# Designing a minibinder for the methyltransferase RsmD

The target is 16S rRNA (guanine(966)-N(2))-methyltransferase RsmD.

Target sequence: MTRIVGGTLGGRRIAAPPGAGTRPTSDRVREALFSAVQAELDLDGARVADLYAGSGAVGLEALSRGAAHVLLVESDPRAARVIRENVAALRAAPAARLVTGKVATVLAAGPDGGPYDVVFADPPYAVPDGEITAMLAALVGGGWLAPDALVVVERSSRTGPVEWVEGVTGERSRRYGETTLWYGRRS

Starting binder: MKEYEILAVQKLEAKENGKKTLYLFYIVEDEDGKRYYFILKNGKLELIKDKDEFEDKIEELAEKSGISATIFYTEEEAEEVLKKVREILR

The predicted pose of the binder on its target:
């Protein structure tokens, strides 16, 4: 079980798929993530994508903090069921929308309703670096990124730096123990 | 006339017999807090018995190969669905 940290839904608890309750620093990392994001852009009215959504916690946090639209992509049916319950419980539709499918497939179809101002990706640690690079290329090539869009990739601190692609410039990283957040920007 | 709210929407595009079929899954709540589960396929909205059957259908379609996803939401489309919900639950 985890909770929304800030915004209009702050304090609301959401269900977590297996493993989410065993990451005691998740709320802290999510708070730090949104502090960093909101230092750079206003979430009010923003379009936000959460590409490996899990419980939907990151995308739902963005909605709580003012995003007008949140896309939640999840390929695991069990996690998707949890996201549906969380969206229903928070009354987050239609602003929060769930797509069940692989990230590559979703990105190939193109953004519905226009490009995104912020994209989060927290892929499973087993996802190879080449797949992350391909995801970033698909974001650029598929028209997913608004001007100056922020792209945030979460990886194990044991992996090397994210290999950014033409069209997205790496700006910084922040380490939180075994997890590192890598920040890039549409250039 | 009873009021309804869409609580969640899920898009699935499943490949069936070589043809892509778009499914939209709705969780709807009435003013008394009772939940209803609907599937929209080929323009036809169907009420599903309960949450377990609804979730089983989603999982069944997600297990079929060839699933691709597109996101398509507008407030106008949501209101069109609620109009059909009101007709079905009338």
């Amino acid at each position: 079980m985890t909770r929304i940290v800030g915004g209009t839904l702050g304090g609301r608890r959401i269900a977590a798929p297996p493993g989410a309750g065993t990451r005691p620093t998740s709320d802290r990392v999510r708070e730090a993530l949104f502090s960093a994001v909101q230092a750079e852009l206003d979430l009010d009215g923003a379009r936000v994508a959460d590409l490996y959504a899990g419980s939907g916690a990151v995308g739902l946090e963005a909605l709580s903090r003012g995003a007008a639209h949140v896309l939640l992509v999840e390929s695991d049916p069990r996690a998707a069921r949890v996201i549906r319950e969380n969206v229903a419980a928070l009354r987050a539709a239609p602003a929060a929308r769930l797509v069940t499918g692989k990230v590559a497939t979703v990105l190939a179809a193109g953004p519905d309703g226009g490009p995104y101002d912020v994209v989060f990706a927290d892929p499973p640690y087993a996802v190879p670096d080449g797949e992350i690079t391909a995801m970033l290329a698909a974001l650029v090539g598929g028209g997913w990124l608004a001007p100056d869009a922020l792209v945030v990739v979460e990886r194990s601190s044991r992996t090397g730096p994210v290999e950014w692609v033409e069209g997205v410039t790496g700006e910084r990283s922040r380490r939180y123990g075994e997890t590192t957040l890598w920040y890039g920007r549409r250039s | 006339m009873k009021e309804y709210e869409i609580l969640a929407v899920q898009k699935l595009e499943a490949k069936e017999n070589g043809k892509k079929t778009l499914y939209l899954f709705y969780i709807v709540e009435d003013e008394d807090g009772k939940r209803y589960y609907f599937i929209l396929k080929n323009g036809k909205l169907e009420l599903i018995k309960d949450k377990d059957e609804f979730e089983d259908k989603i999982e069944e379609l997600a297990e079929k190969s060839g699933i691709s996803a597109t996101i398509f939401y507008t407030e106008e489309e949501a209101e069109e669905v609620l109009k059909k919900v009101r007709e079905i639950l009338r």

All structures and binding outcomes here come from computational prediction, not from measurement.

## The binder's strands and helix

Binder A8, on the first strand, touches target V87, while loop residue I71 grazes target R97 and D112. What do A8L and I71P do?

Prediction: The variant ranks better and becomes the baseline. L8 reaches target R84 as well as V87, and P71 has no stable contact. The binder shifts: S68 gains a hydrogen bond to target T100 and T70 one to target R97, while Q10 loses its bonds to target R84 and T100. Leucine may fill space that alanine leaves empty, though a stiffer loop could also help.

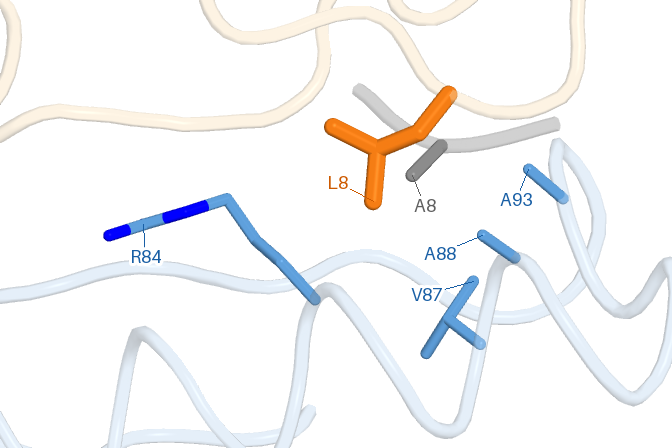
A8L, with the old side chain in gray, the new in orange, and target R84, V87, A88 and A93 in blue. The close-ups each come from a single predicted structure, whose polar contacts are dashed; some don't hold up in repeat predictions, and the text doesn't count them.

On the binder's helix, E55 rests against target R81 and forms a salt bridge with target R84. On its fifth strand, S68 hydrogen-bonds to target T100. How do E55K and S68N fare?

Prediction: This is expected to be a much weaker binder, and no reliable pose emerges. Lysine beside two arginines probably turns attraction into repulsion.

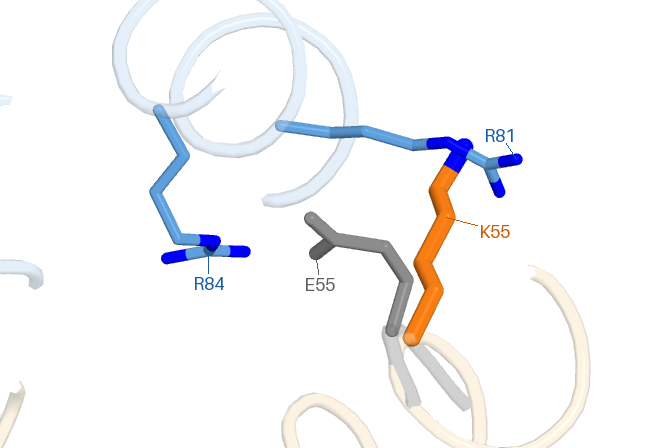
E55K overlaid on the earlier pose, with target R81 and R84.

Binder T70 hydrogen-bonds to target R97 and the backbone of target L98. What if T70I is paired with E55D, which shortens the acid facing target R84?

Prediction: The variant ranks far worse. D55 keeps the salt bridge, but I70 trades its hydrogen bonds for packing against target L71, V99 and D112. Binder Q10 and S68 also lose hydrogen bonds, so disturbed strand pairing is the likelier cause.

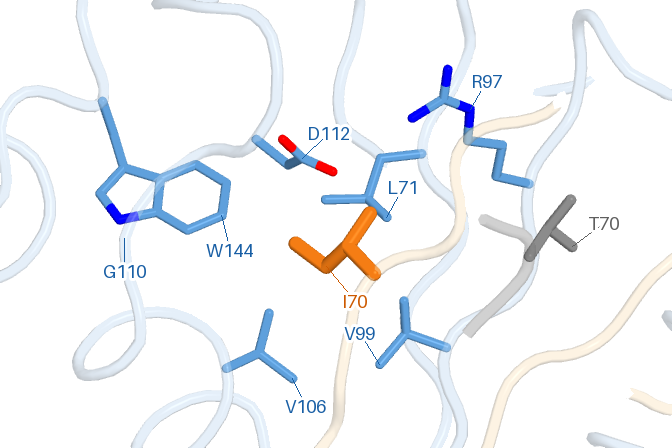
T70I, with the old binder overlaid on the new pose, near target L71, R97, V99 and D112.

Binder L7 lies against target A88 and R91, and F72 against target D112. What follows from L7V and F72Y?

Prediction: The pair underperforms in silico. V7 keeps the same partners, while Y72 makes no lasting contact. The shorter valine may cover its patch less fully, but either substitution could be responsible.

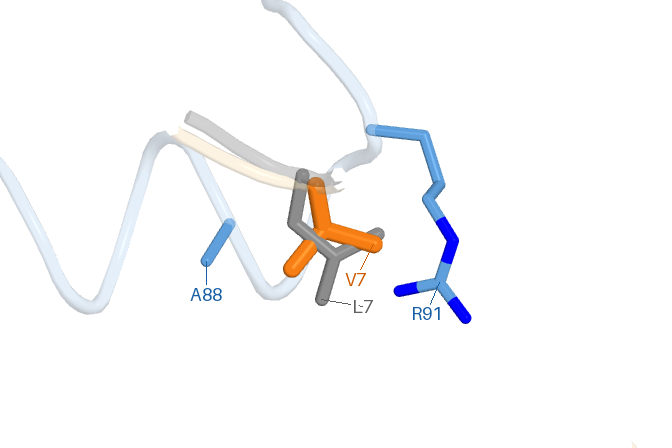
L7V beside target A88 and R91.

Binder E5 forms a salt bridge with target R91, which binder L7 also touches. What comes of E5K with L7Y?

Prediction: These are predicted to weaken binding greatly, leaving no dependable pose. Lysine may repel the arginine, and tyrosine may be too bulky here.

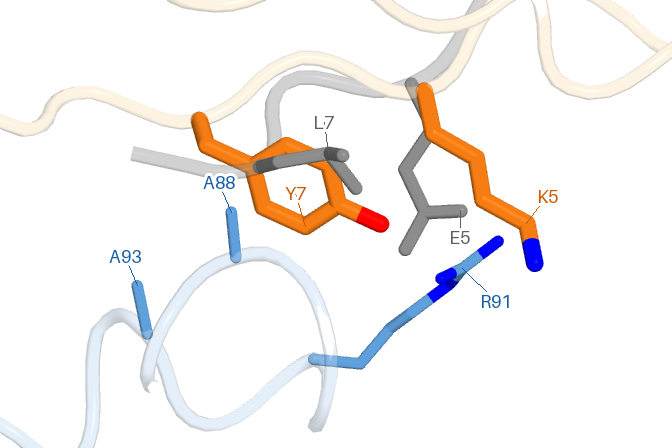
L7Y and E5K overlaid on the earlier pose, with target A88, R91 and A93.

With binder E55 paired to target R84 and binder S68 bonded to target T100, how do E55Y and S68L compare?

Prediction: They rank far worse. Y55 lies along target R81, R84 and E85 and hydrogen-bonds to the last, while L68 only brushes target V99 and T100. Binder K51 loses its salt bridge to target E85. New contacts from binder Q10 and I27 apparently cannot replace the lost charge pairs and backbone bonding.

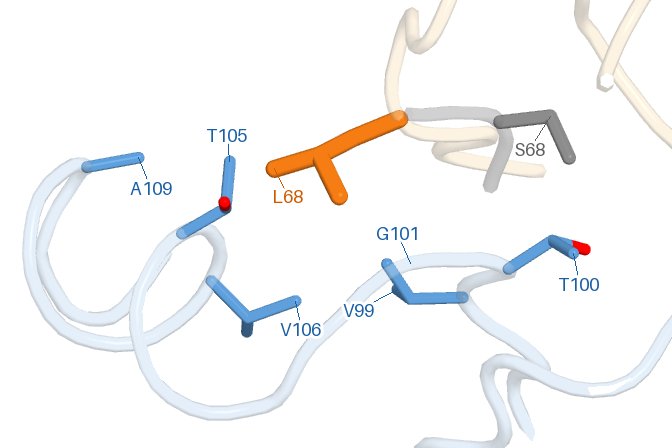
S68L near target V99, T100, G101 and T105.

Binder E5 and E55 pair with target R91 and R84 respectively, and binder I27 just reaches target A88. What about E5Y, I27V and E55Y together?

Prediction: The variant underperforms badly in silico and cannot be placed with confidence. Removing acids that face arginines is a plausible cause.

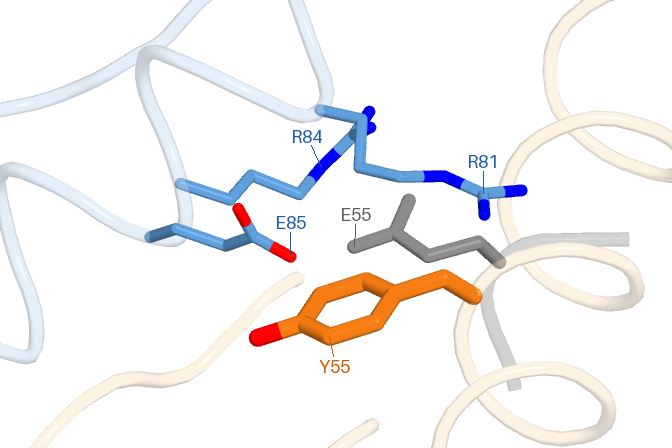
E55Y with target R81, R84 and E85.

## The first strand and the loops

Binder Q10 hydrogen-bonds to the backbone of target L98, and F72 leans on target D112. What happens with Q10N and F72P?

Prediction: The variant outperforms the baseline in silico and replaces it. N10 packs against target R84 and hydrogen-bonds to it, while P72 skims target P94. Binder T70 leaves target R97 and settles against target L98, and S68 keeps only its backbone bond to target T100. The shorter amide may suit the arginine, though its effect cannot be separated from the proline's.

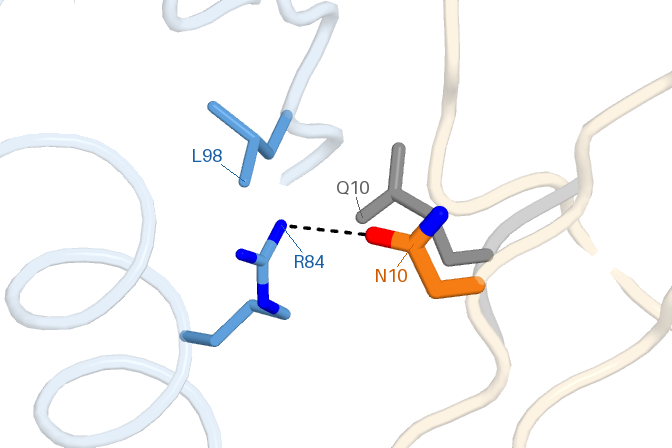
Q10N with target R84 and L98.

Binder E29 and D56 form salt bridges with target R91 and R81 respectively, and loop residue I67 touches target T105. How do E29D, D56P and I67S perform?

Prediction: The trio is expected to give a weaker binder. D29 keeps its bridge, P56 has no steady partner, and S67 hardly reaches target T100. Binder R35 also ends up near the like-charged target R91. Lost contacts, repulsion and a proline in the helix could each contribute.

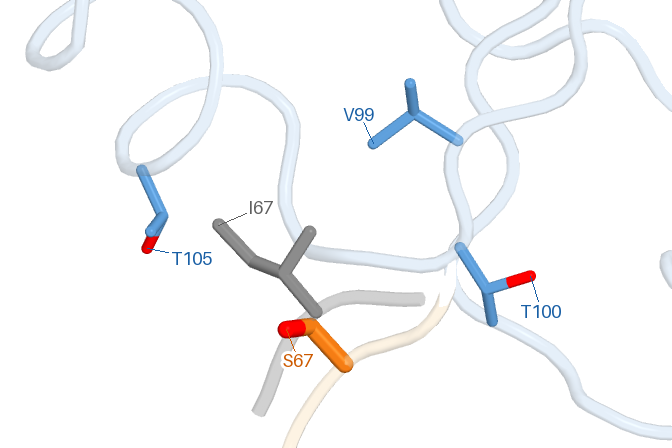
I67S near target V99, T100 and T105.

Binder L8 sits against target R84 and V87, and S68 pairs backbone to backbone with target T100. What do L8M and S68A bring?

Prediction: The variant ranks far worse. It has no trustworthy pose, so contacts cannot explain why such mild substitutions cost so much.

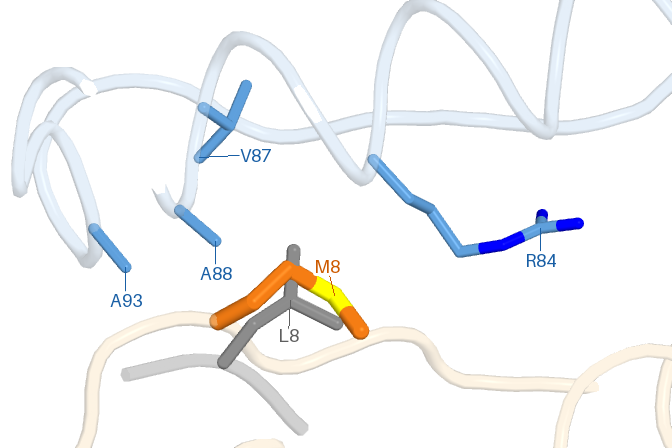
L8M with target R84, V87, A88 and A93.

## Along the target's helix

Binder L7 covers target A88 and R91, and K51 pairs with target E85. What is the effect of L7Y and K51A?

Prediction: A much weaker binder is expected, with no settled placement. Crowding by the ring, loss of the salt bridge, or both may be at fault.

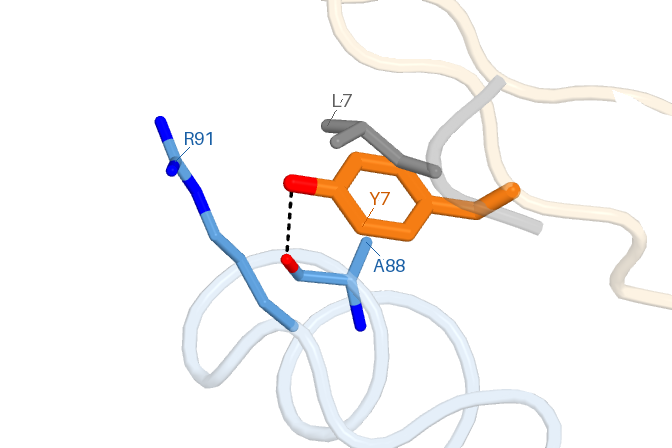
L7Y beside target A88 and R91.

Binder R35 grazes target A88 and A89, I39 has no regular target contact, and E59 touches target P77. Where do R35Y, I39V and E59D lead?

Prediction: They are predicted to strengthen binding, and all three enter the baseline. D59 forms a salt bridge with target R81, Y35 lightly touches target A88, A89 and R91, and V39 still has no steady contact. Binder E5 loses its bridge to target R91. The gain may come from the new charge pair or from removing a positive charge near that arginine.

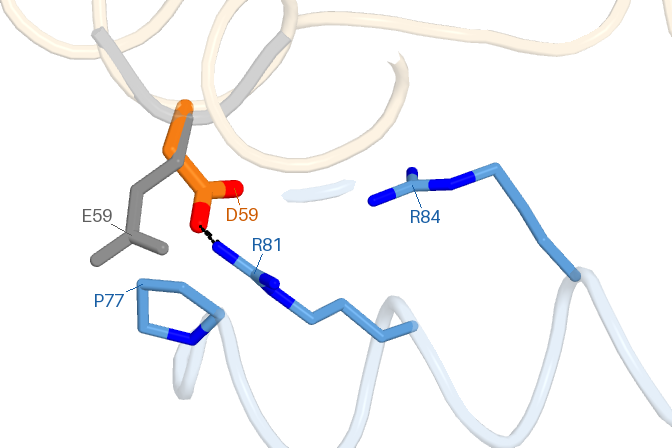
E59D with target P77, R81 and R84.

Binder E5 now lacks a stable partner, while L7 still meets target A88 and R91. How do E5L and L7F rank?

Prediction: Far worse, and without a convincing pose. Since E5 has little contact to lose, suspicion falls mainly on the ring at position 7.

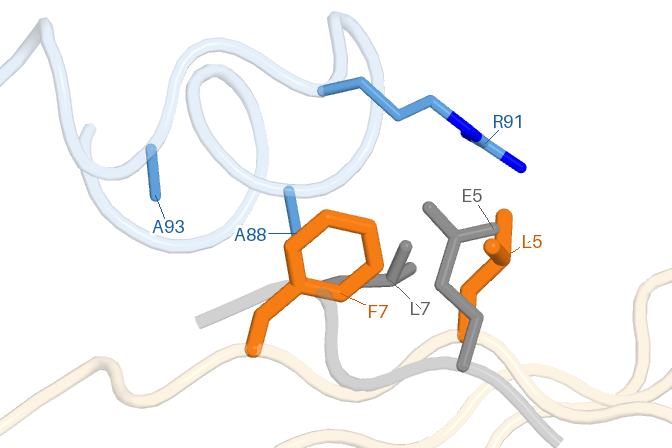
L7F and E5L overlaid on the earlier pose, with target A88, R91 and A93.

In this baseline binder P72 rests on target R97. What if P72W joins L7Y, at the site facing target A88 and R91?

Prediction: The pair is predicted to weaken binding sharply, and the binder's position is uncertain. Either large ring might crowd the interface.

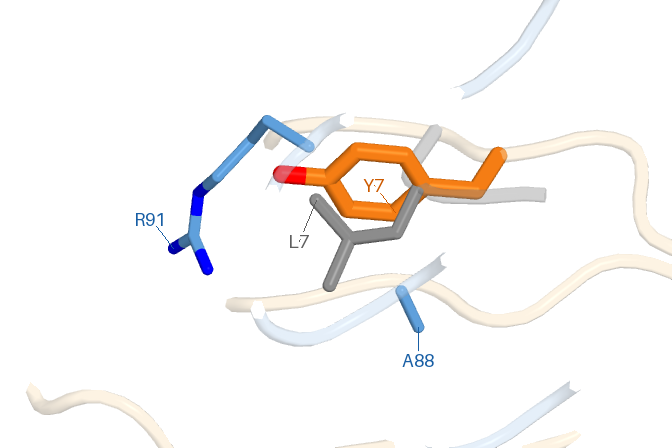
L7Y overlaid on the earlier pose, with target A88 and R91.

Binder E55 contacts target R81 and R84, and I67 contacts target T105. What results from E55K and I67V?

Prediction: The variant underperforms heavily in silico, with no reliable pose. Charge reversal again seems the likelier cause, although valine may also pack less well.

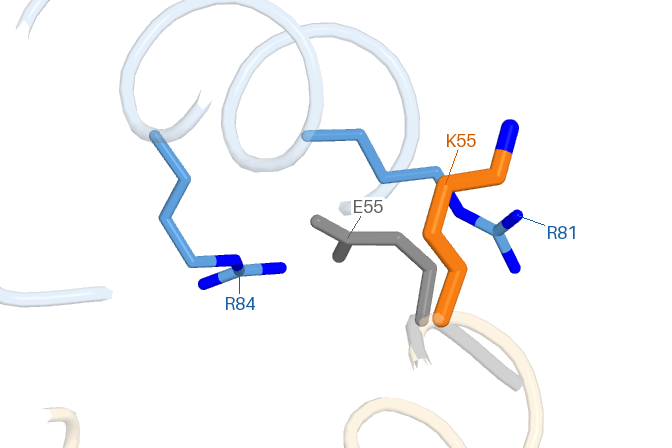
E55K overlaid on the earlier pose, beside target R81 and R84.

Binder L7 packs against target A88 and R91, E29 bridges to that same arginine, and A69 brushes target L98 and V99. What do L7Q, E29V and A69P do?

Prediction: This is expected to be a far weaker binder, and no clear pose forms. It gives up a hydrophobic side chain and an acid, and proline could distort the pairing strand.

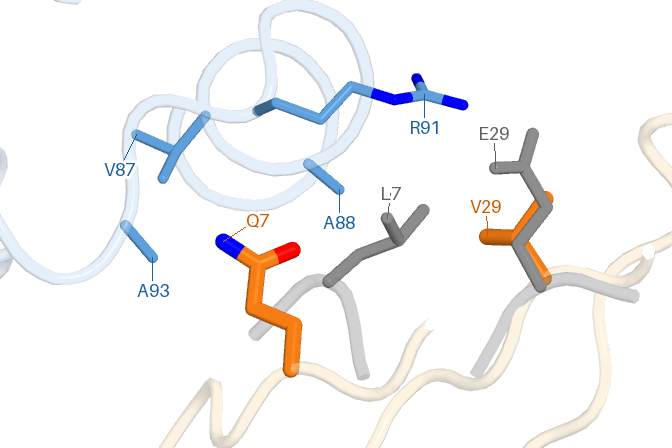
L7Q and E29V overlaid on the earlier pose, with target V87, A88, R91 and A93.

## The whole interface

The best design carries A8L, Q10N, R35Y, I39V, E59D, I71P and F72P. It ranks far better than the start, and its interface is predicted with confidence.

Final binder: MKEYEILLVNKLEAKENGKKTLYLFYIVEDEDGKYYYFVLKNGKLELIKDKDEFEDKIDELAEKSGISATPPYTEEEAEEVLKKVREILR

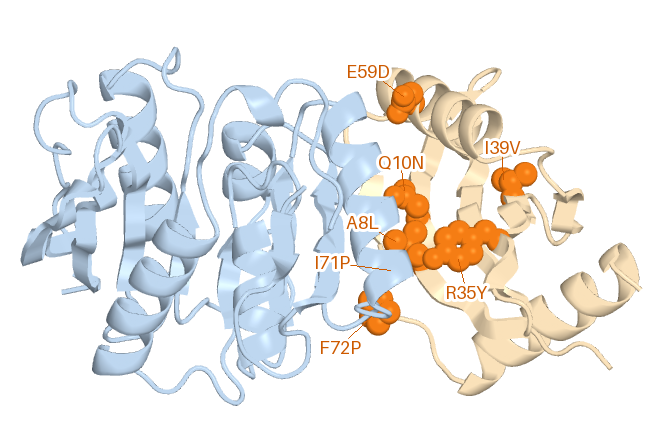
The final complex, with the target in pale blue, the binder in pale orange and the changed side chains as orange spheres.

The predictions favor acids facing the target's arginines: binder E55 for target R84, D56 and D59 for target R81, and E29 for target R91. Binder K51 complements target E85, whereas the salt bridge from binder E5 appears dispensable.

They also favor aliphatic packing, with binder L7, L8, I27 and I58 over the target's R84, V87, A88 and R91, and binder I67 on target T105. The short amide of binder N10 hydrogen-bonds to target R84. Small polar residues suit the fifth strand, where binder S68 and T70 pair with the backbone of target T100 and L98.

The changes to avoid are aromatic rings at binder position 7, lysine or tyrosine at 55, and replacements for S68 or T70. Proline appears in better-ranked variants at loop positions 71 and 72, but in worse-ranked ones within the helix or pairing strand. Because every variant combines substitutions, each of these preferences remains an inference.